Antibody edits against an ATP synthase delta/epsilon domain protein

The target is the ATP synthase F1 complex delta/epsilon subunit N-terminal domain-containing protein from Candidatus Kaiserbacteria bacterium.

Target sequence: MRCVISSPTNTDTYATLRSVILPTVRGTEQVLSGHAEYITRIDSGDVRLEAEDGTVEAVPVHNAICWVSAGEVRIIL

Starting antibody Fv, numbered sequentially along each chain: VH: QVQLQQSAAELARPGASVKMSCKASGYTFTDYYIHWIKQRPGQGLEWIGYILPSNGDTEYNQKFRDKTTLTADKSSSTAYMQLSSLTSEDSAVYYCARGNFLNLNRIYWGQGTLVTVSA VL: QAVVTQESALTTSPGETVTLTCRSSTGAVTEGNYANWVQEKPDHLFTGLIGGDLSREPGVPARFSGSLIGDKAALTITGAQTEDEAIYFCALRSGGNIVFGGGTKLTVL

Co-folded model of the target and the binder:
């Protein structure tokens, strides 16, 4: 699956992820391929991007809106 | 603007250790990985490893695991690399670079620190 | 482990389009390898050009573009200029590591 992290000045795309872990306002959510569509918020925390080989990148985010749809996670900063 | 200011050139003897610095400015230091890269004269580039300053997480290229130690000081926005047990093979220019790890976006390079190991 | 292969040297002329390629010994270069491109100019001046999602880095001239072509990553310079004479490295994420190619020396005559 893909994750796109957008700010007013930059867009970062991550391809071929195994999972995305979102530190949402309602708790930690793990998003896998085929996850149902939903929208949530992140006040503050690390988005964890897990590649197919098990490598993880931690991306600090603040005050973000997350949209999960069609095998893609969009994070709007 | 993003800047990575690296410490001055080092001259060392075989068997010694050196510790070089990479001072970051123009961005939030804890938001990005700091990578370290080696360039020997007439050779290409080798990735050494990274540190994530927010939590101190490190990963090393296996070739450098026993050679290098990566640290960061959040209060001074400075990353450090220590090279131990120096040999002539360690003579190189060493770069720090800021950026993401997985997608390798927004990479900014320091000016390099020359290390010369001579008997 | 992966070996990343680039042309050792290419020559072009001002105004021409030139394409540099980046190949992996382990197979086709995909979006999951995050092929990225850096430029080295004299005095060890390194500048990131193309990020691993193939986006142009901020401040990089529009004549530089990154793509995946067949099994390779490519850097295309559309309308090369004399100041583009430099060494160009690609890097790939492979096996949890970042692996650099050997670099392509571009000459603009």
């Amino acid at each position: 699956m893909r994750c796109v992290i957008s700010s007013p000045t930059n867009t970062d795309t991550y391809a071929t992820l195994r999972s995305v872990i979102l530190p949402t306002v309602r708790g930690t959510e793990q998003v896998l391929s085929g996850h149902a569509e939903y929208i949530t918020r992140i006040d503050s925390g690390d988005v964890r991007l897990e590649a197919e080989d098990g490598t993880v990148e931690a991306v600090p985010v603040h005050n973000a809106i997350c949209w999960v749809s069609a095998g893609e996670v969009r994070i709007i900063l | 603007q993003v800047q990575l200011q690296q410490s001055a050139a080092e001259l060392a003897r075989p068997g010694a250790s050196v510790k070089m610095s990479c001072k970051a400015s123009g961005y939030t230091f804890t938001d990005y990985y700091i990578h370290w890269i080696k360039q020997r004269p007439g050779q290409g580039l080798e990735w050494i490893g990274y540190i994530l300053p927010s939590n101190g997480d490190t990963e090393y290229n296996q070739k450098f695991r026993d050679k290098t130690t990566l640290t960061a000081d959040k209060s001074s926005s400075t990353a450090y690399m220590q090279l131990s047990s120096l040999t002539s093979e360690d003579s190189a220019v060493y770069y720090c670079a800021r950026g993401n790890f997985l997608n390798l976006n927004r990479i900014y390079w320091g000016q390099g620190t020359l290390v010369t190991v001579s008997a | 482990q992966a070996v990343v292969t680039q042309e050792s040297a290419l020559t072009t002329s001002p105004g021409e389009t030139v394409t540099l390629t980046c190949r992996s010994s382990t197979g086709a270069v995909t979006e999951g390898n995050y092929a990225n491109w850096v430029q080295e100019k004299p005095d060890h001046l390194f500048t990131g050009l193309i990020g691993g999602d193939l986006s142009r880095e901020p401040g990089v001239p529009a004549r530089f573009s990154g793509s995946l072509i067949g099994d390779k990553a490519a850097l295309t310079i559309t309308g090369a200029q004399t100041e583009d004479e430099a060494i160009y490295f690609c890097a790939l994420r492979s096996g949890g590591n970042i692996v650099f190619g050997g670099g392509t020396k571009l000459t603009v005559l």

Every structure and every statement about binding here comes from computation, not from experiment.

1. The first mutant makes F101M and R106L in heavy-chain CDR3, and predicted binding is essentially unchanged from the start. M101 keeps the backbone hydrogen bond to target E57 and the packing against T55 and E57, and adds V56. L106 gives up the arginine's salt bridge to target D12 and its contact with N10, while heavy-chain N100 and N105 lose their hydrogen bonds to the target. A gain may be offsetting a loss, but neither edit is isolated. The starting design stays.

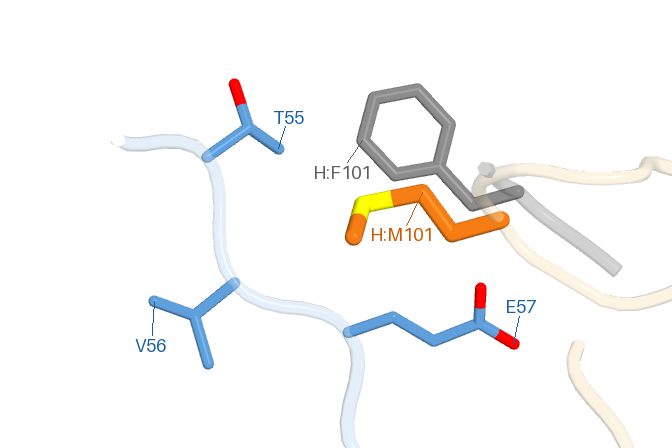
Heavy-chain F101M beside target T55, V56 and E57, with the old side chain in gray, the new one in orange and target residues in blue. These views use one predicted model apiece and draw its polar contacts as dashes; the text follows the consensus of the predictions, so the two can differ.

2. With T30N in heavy-chain CDR1, predicted binding stays about the same. The threonine only grazes target P60, and the asparagine finds no lasting partner, so little seems to be at stake here. The edit is not kept.

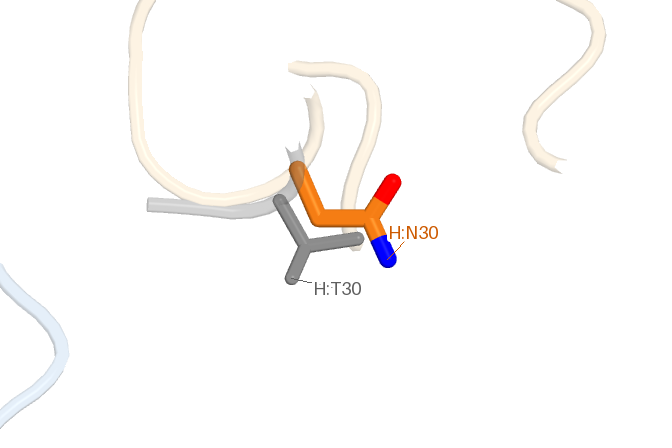
Heavy-chain T30N, with no target residue near enough to draw.

3. N103D, in heavy-chain CDR3, is predicted to weaken binding greatly and is dropped. The asparagine lies against target Y14, whereas the mutant cannot be placed reliably on the target. Aspartate is nearly the same size, so I suspect the charge: it would put a carboxylate near target D12 while removing an amide that can donate hydrogen bonds.

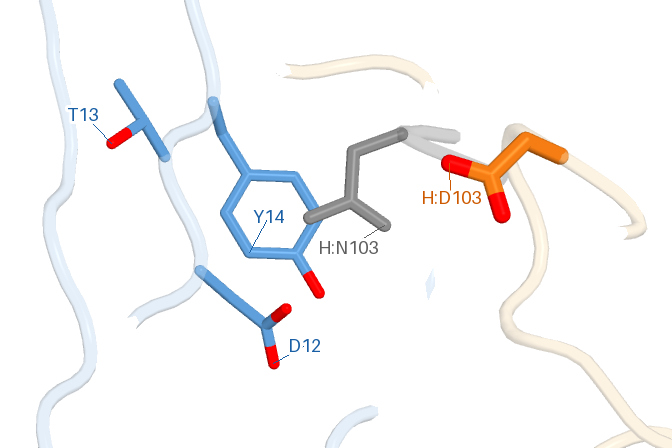
Heavy-chain N103D overlaid on the earlier design's pose, with target D12, T13 and Y14.

4. Light-chain D53L in CDR2 and R93S in CDR3 together come out behind in the prediction. Light-chain D53 sits close to the like charge of target D12, but it also rests on target T13 and hydrogen-bonds to its backbone, a bond a leucine side chain cannot make. Light-chain R93 only brushes target A51, D53 and T55. The mutant's pose is uncertain and either edit could be responsible, so the cause stays open. Neither is kept.

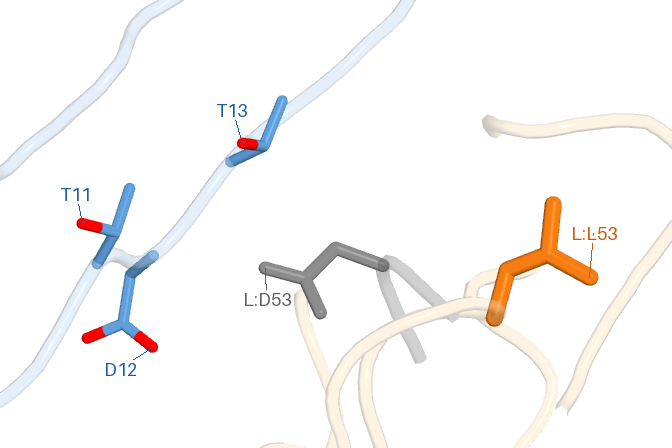
Light-chain D53L overlaid on the earlier design's pose, with target T11, D12 and T13.

5. Pairing heavy-chain N105D in CDR3 with light-chain G32A in CDR1 reduces predicted binding. N105 hydrogen-bonds to target D12, while G32 makes only glancing contact with target T16. No dependable pose emerges. Turning a partner of D12 into another acid is the likelier problem, although the alanine may contribute. Both edits are discarded.

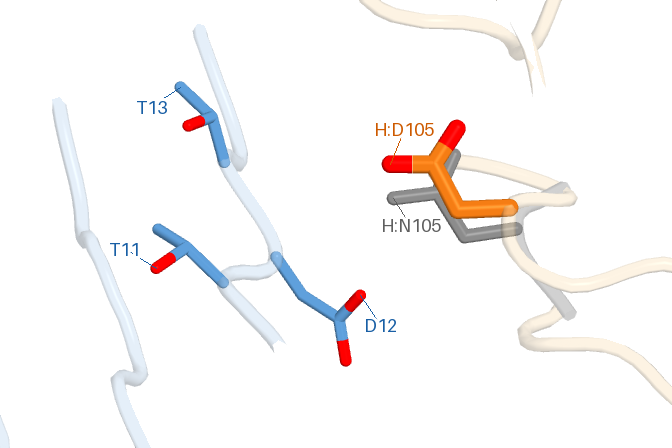
Heavy-chain N105D near target T11, D12 and T13.

6. Heavy-chain R106K with light-chain S55H, in CDR2, is predicted to impair binding. The lysine preserves the arginine's salt bridge to target D12 and its packing against N10, and the histidine just reaches target T11 where the serine had no stable contact. Elsewhere, light-chain R93 settles against target T55 and light-chain E31 loses its packing with target A15. These small shifts do not explain the result, and the pair is set aside.

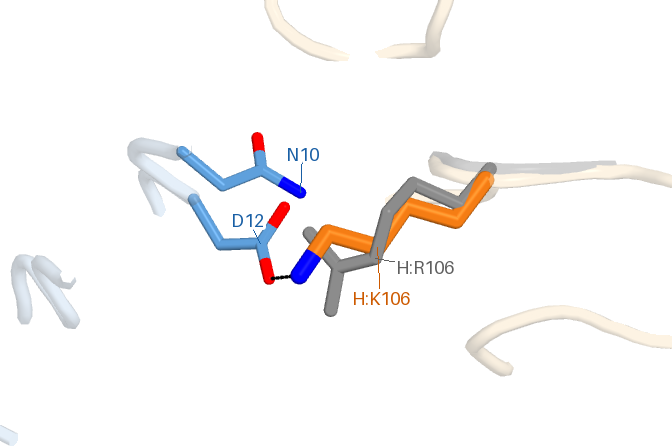
Heavy-chain R106K with target N10 and D12.

7. Heavy-chain T30R leaves predicted binding much as it was. The faint contact with target P60 disappears, and the arginine, despite its reach, engages nothing consistently. As with asparagine, the position behaves as though it lies outside the working interface. T30 stays.

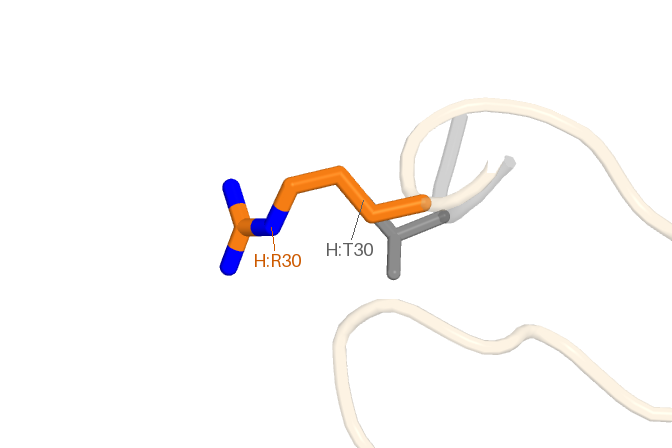
Heavy-chain T30R, with no target residue within drawing range.

8. When heavy-chain T30R is combined with L102E in heavy-chain CDR3, predicted binding is reduced. Since T30R alone makes little difference, L102E is the probable cause. The leucine nestles against target Y14, L49 and E57, and its backbone hydrogen-bonds to E57. The mutant has no trustworthy pose, but burying a carboxylate in that largely nonpolar patch should be costly. Neither edit goes forward.

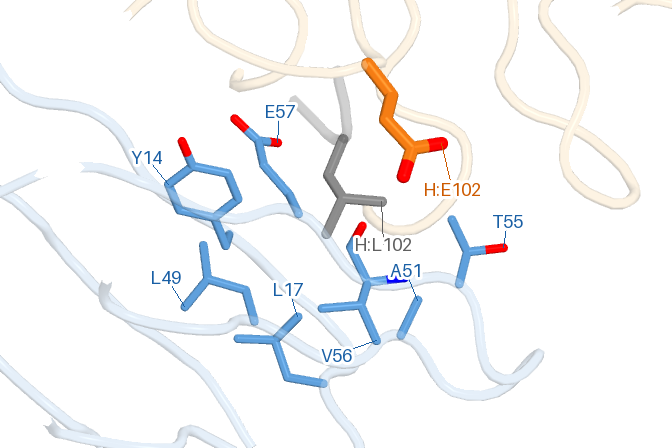
Heavy-chain L102E overlaid on the earlier design's pose, among target residues including Y14, L49 and E57.

9. The mutant carrying heavy-chain Y33W in CDR1 and N100A in CDR3 falls behind in the prediction and is not kept. Y33 lies along target E57 and hydrogen-bonds to the backbone of A58, while N100 hydrogen-bonds to target D12 and Y14. Tryptophan is bulkier and lacks the hydroxyl, and alanine has no amide. Either loss could matter, and with the new pose uncertain I cannot separate them.

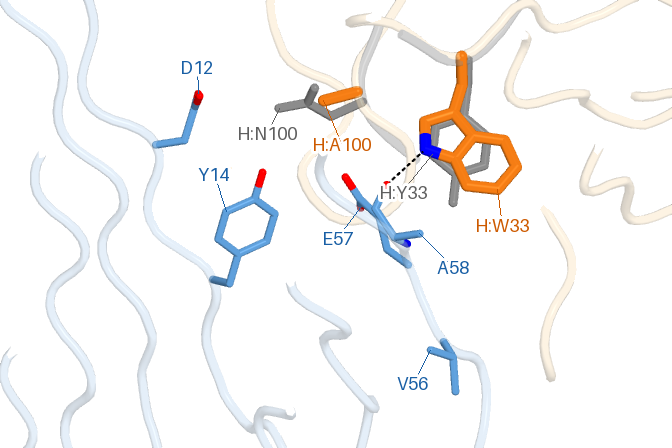
Heavy-chain Y33W and N100A with target D12, Y14, V56, E57 and A58.

10. Heavy-chain N103D and N105G together reduce predicted binding sharply. The original asparagines contact target Y14 and D12, respectively, and the mutant has no well-defined placement. Glycine would forfeit the side-chain hydrogen bond to D12, but N103D alone already causes a large drop, so this says little about N105G. Both asparagines remain.

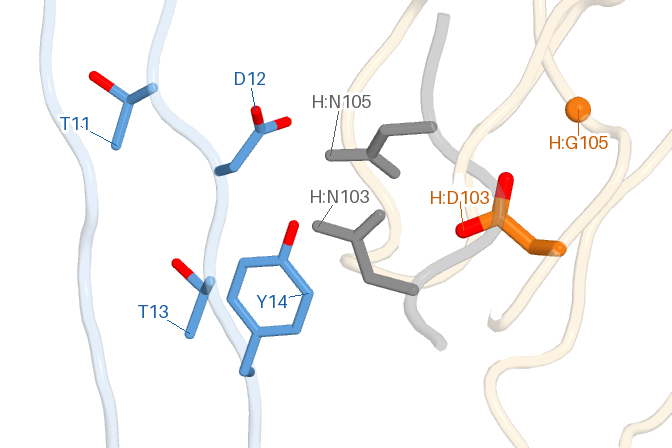
Heavy-chain N103D and N105G overlaid on the earlier design's pose, with target T11, D12, T13 and Y14.

11. Heavy-chain D31W in CDR1, together with heavy-chain F101D, is predicted to weaken binding. D31 only skims target P60, whereas F101 covers target T55 and E57 and bonds to E57 through its backbone. The new contacts cannot be read with confidence. An aspartate beside E57 could be repelled in a way the earlier methionine is not, though the bulky tryptophan may also count. Both are dropped.

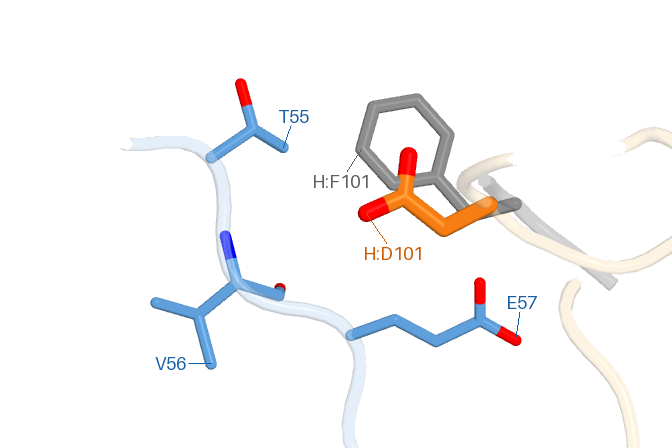
Heavy-chain F101D beside target T55, V56 and E57.

12. With heavy-chain L102F and N103Y, predicted binding is reduced, and the starting design again stands. Both original residues lean on target Y14, and L102 also meets target L49 and E57. Adjacent aromatic rings might crowd this spot, but without a reliable pose for the mutant that remains a guess.

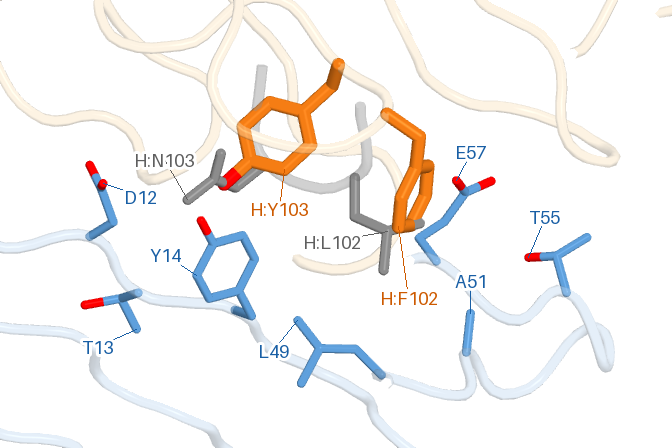
Heavy-chain L102F and N103Y among target residues including D12, Y14, L49 and E57.

13. Heavy-chain T30D plus L102F comes out about level in the prediction. D30 grazes target P60 as the threonine does. F102 retains the leucine's contacts and extends to target A51, T55 and V56. Heavy-chain D31 also gains a hydrogen bond to target H62, and heavy-chain L52 meets target A58 and P60. The extra contacts bring no clear benefit, so the edits are not kept. Phenylalanine does appear to fit, which points to N103Y, or the combination, as the trouble in mutant 12.

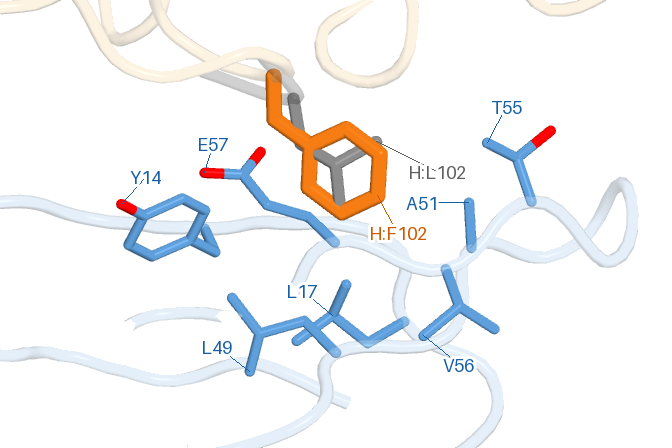
Heavy-chain L102F with target Y14, L17, L49, A51, T55, V56 and E57.

14. G95Q and G96R in light-chain CDR3 leave predicted binding roughly unchanged. Q95, like the glycine, hardly reaches target D53. R96 rests against target T55, where the glycine only brushed that residue and target D53. This edge of the interface seems to have room for larger side chains without rewarding these ones, and both glycines stay.

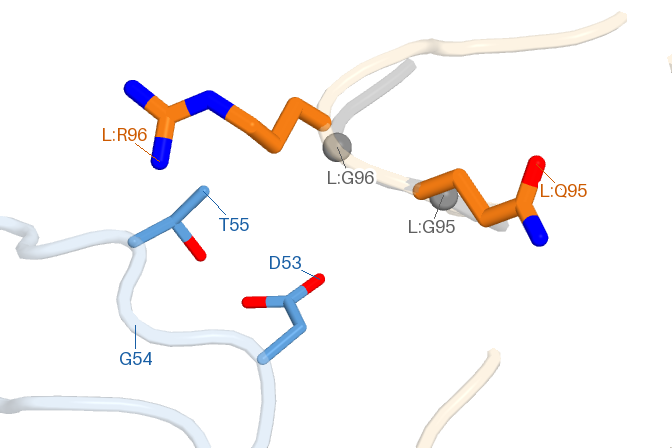
Light-chain G95Q and G96R near target D53, G54 and T55.

15. Heavy-chain N100R with light-chain N97H, in CDR3, is predicted to improve binding. The arginine exchanges hydrogen bonds to target D12 and Y14 for a salt bridge with D12 and packing against E57. Light-chain position 97 has no lasting target contact before or after. A positive charge between two acids is a plausible explanation, but an indirect effect of the histidine cannot be excluded. This mutant, with both edits, becomes the best design so far.

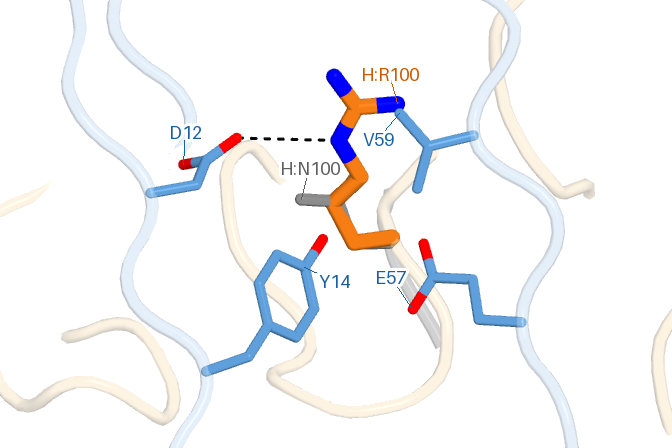
Heavy-chain N100R with target D12, Y14, E57 and V59.

16. On that background, heavy-chain F101V comes out ahead in the prediction and is carried forward. Valine keeps the phenylalanine's packing and backbone hydrogen bond with target E57. The gains are nearby: heavy-chain R100 forms a salt bridge with target E57, heavy-chain L102 reaches target T55, and heavy-chain D31 rests on target P60. I infer that the smaller, beta-branched side chain lets the loop settle more closely against the target strand.

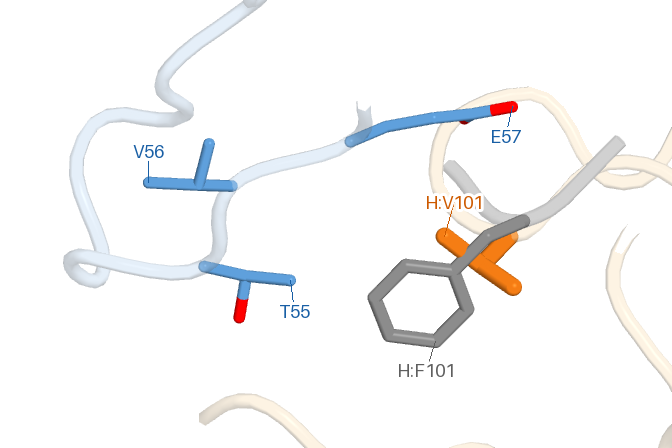
Heavy-chain F101V beside target T55, V56 and E57.

17. Light-chain Y34F in CDR1 and light-chain D53I put the mutant far behind the best design so far in the prediction. F34 still lies against target Y14 but loses the tyrosine's packing with A15 and its hydrogen bond to the A15 backbone. I53 loses the aspartate's hold on target T13. In the heavy chain, D31 leaves target P60, R100 loses its salt bridge to target E57, and N103 loses a hydrogen bond to the target T13 backbone. The polar light-chain groups probably help seat the whole antibody, though their shares are unknown. Both edits are rejected.

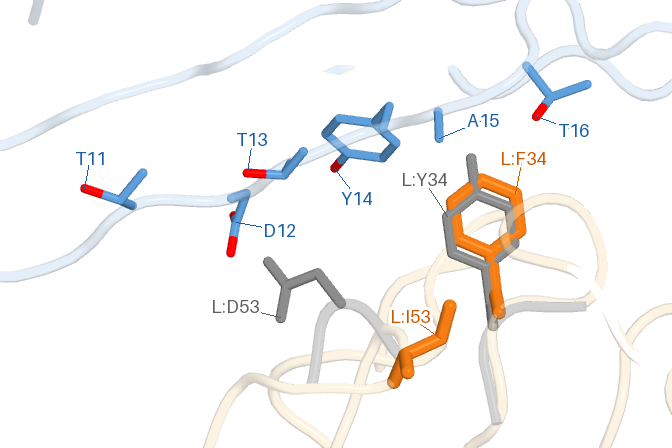
Light-chain Y34F and D53I along target residues T11 to T16.

18. Heavy-chain R100N, a reversion, together with light-chain G96S is predicted to strengthen binding, and both edits are kept. By now the arginine lies against target E57 and V59, with a salt bridge to E57. Asparagine keeps the E57 packing and restores the hydrogen bonds to target D12 and Y14, and heavy-chain N103 gains one to D12. S96 only brushes target D53 and T55, losing the glycine's backbone hydrogen bond to that aspartate. The network around D12 may suit the loop now that heavy-chain V101 is present, but the two edits are not tested separately.

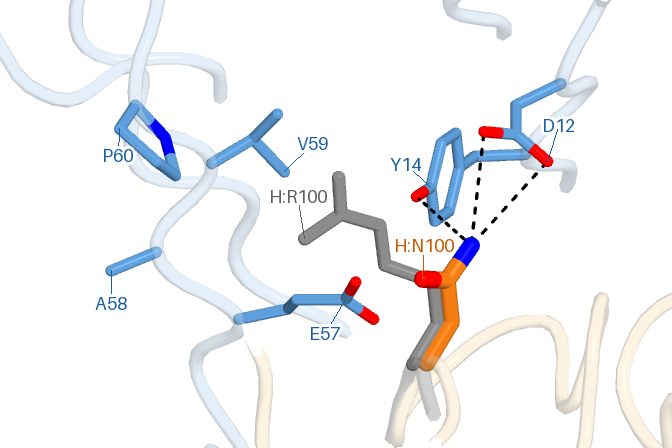
Heavy-chain R100N with target D12, Y14, E57, A58, V59 and P60.

Mutant 18 is the best overall, and its predicted binding is greatly improved over the start. It differs by heavy-chain F101V and light-chain G96S and N97H, and its interface is modelled with confidence.

Final design: VH: QVQLQQSAAELARPGASVKMSCKASGYTFTDYYIHWIKQRPGQGLEWIGYILPSNGDTEYNQKFRDKTTLTADKSSSTAYMQLSSLTSEDSAVYYCARGNVLNLNRIYWGQGTLVTVSA VL: QAVVTQESALTTSPGETVTLTCRSSTGAVTEGNYANWVQEKPDHLFTGLIGGDLSREPGVPARFSGSLIGDKAALTITGAQTEDEAIYFCALRSGSHIVFGGGTKLTVL

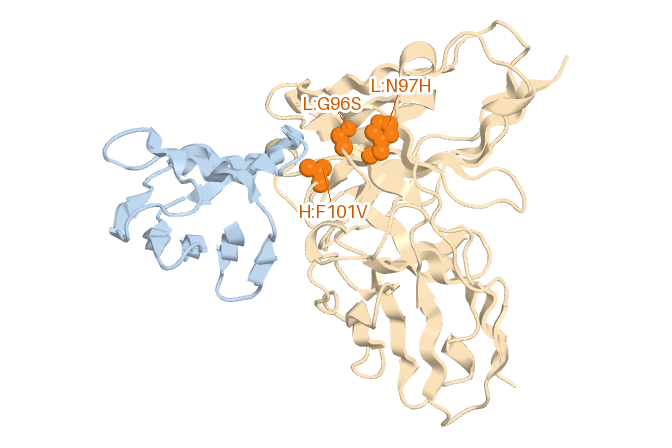
The whole final complex, with the target in pale blue, the antibody in pale orange and side chains that differ from the start as orange spheres.

The predictions favor a binder whose heavy-chain CDR3 bridges the target strands carrying D12 and E57. Target D12 is best surrounded by hydrogen-bond donors and positive charge, here heavy-chain N100, N103, N105 and R106, although arginine is also accommodated at position 100. Heavy-chain positions 101 and 102 hold target E57 through their backbones and suit nonpolar side chains: a compact valine at 101, and leucine or phenylalanine at 102 against target Y14 and L49.

Around that core, the favored design keeps side chains that hydrogen-bond to the target backbone: heavy-chain Y33 to A58, light-chain Y34 to A15 and light-chain D53 to T13. Light-chain E31 and R93 add salt bridges to target R2 and D53, respectively. The predictions argue against new acids in heavy-chain CDR3, most clearly at 103, probably at 102, and less certainly at 101 and 105. They also disfavor stripping the polar groups from the backbone-binding residues, though that evidence comes only from paired edits. Varying heavy-chain T30, or simply adding contact surface, brings no predicted gain.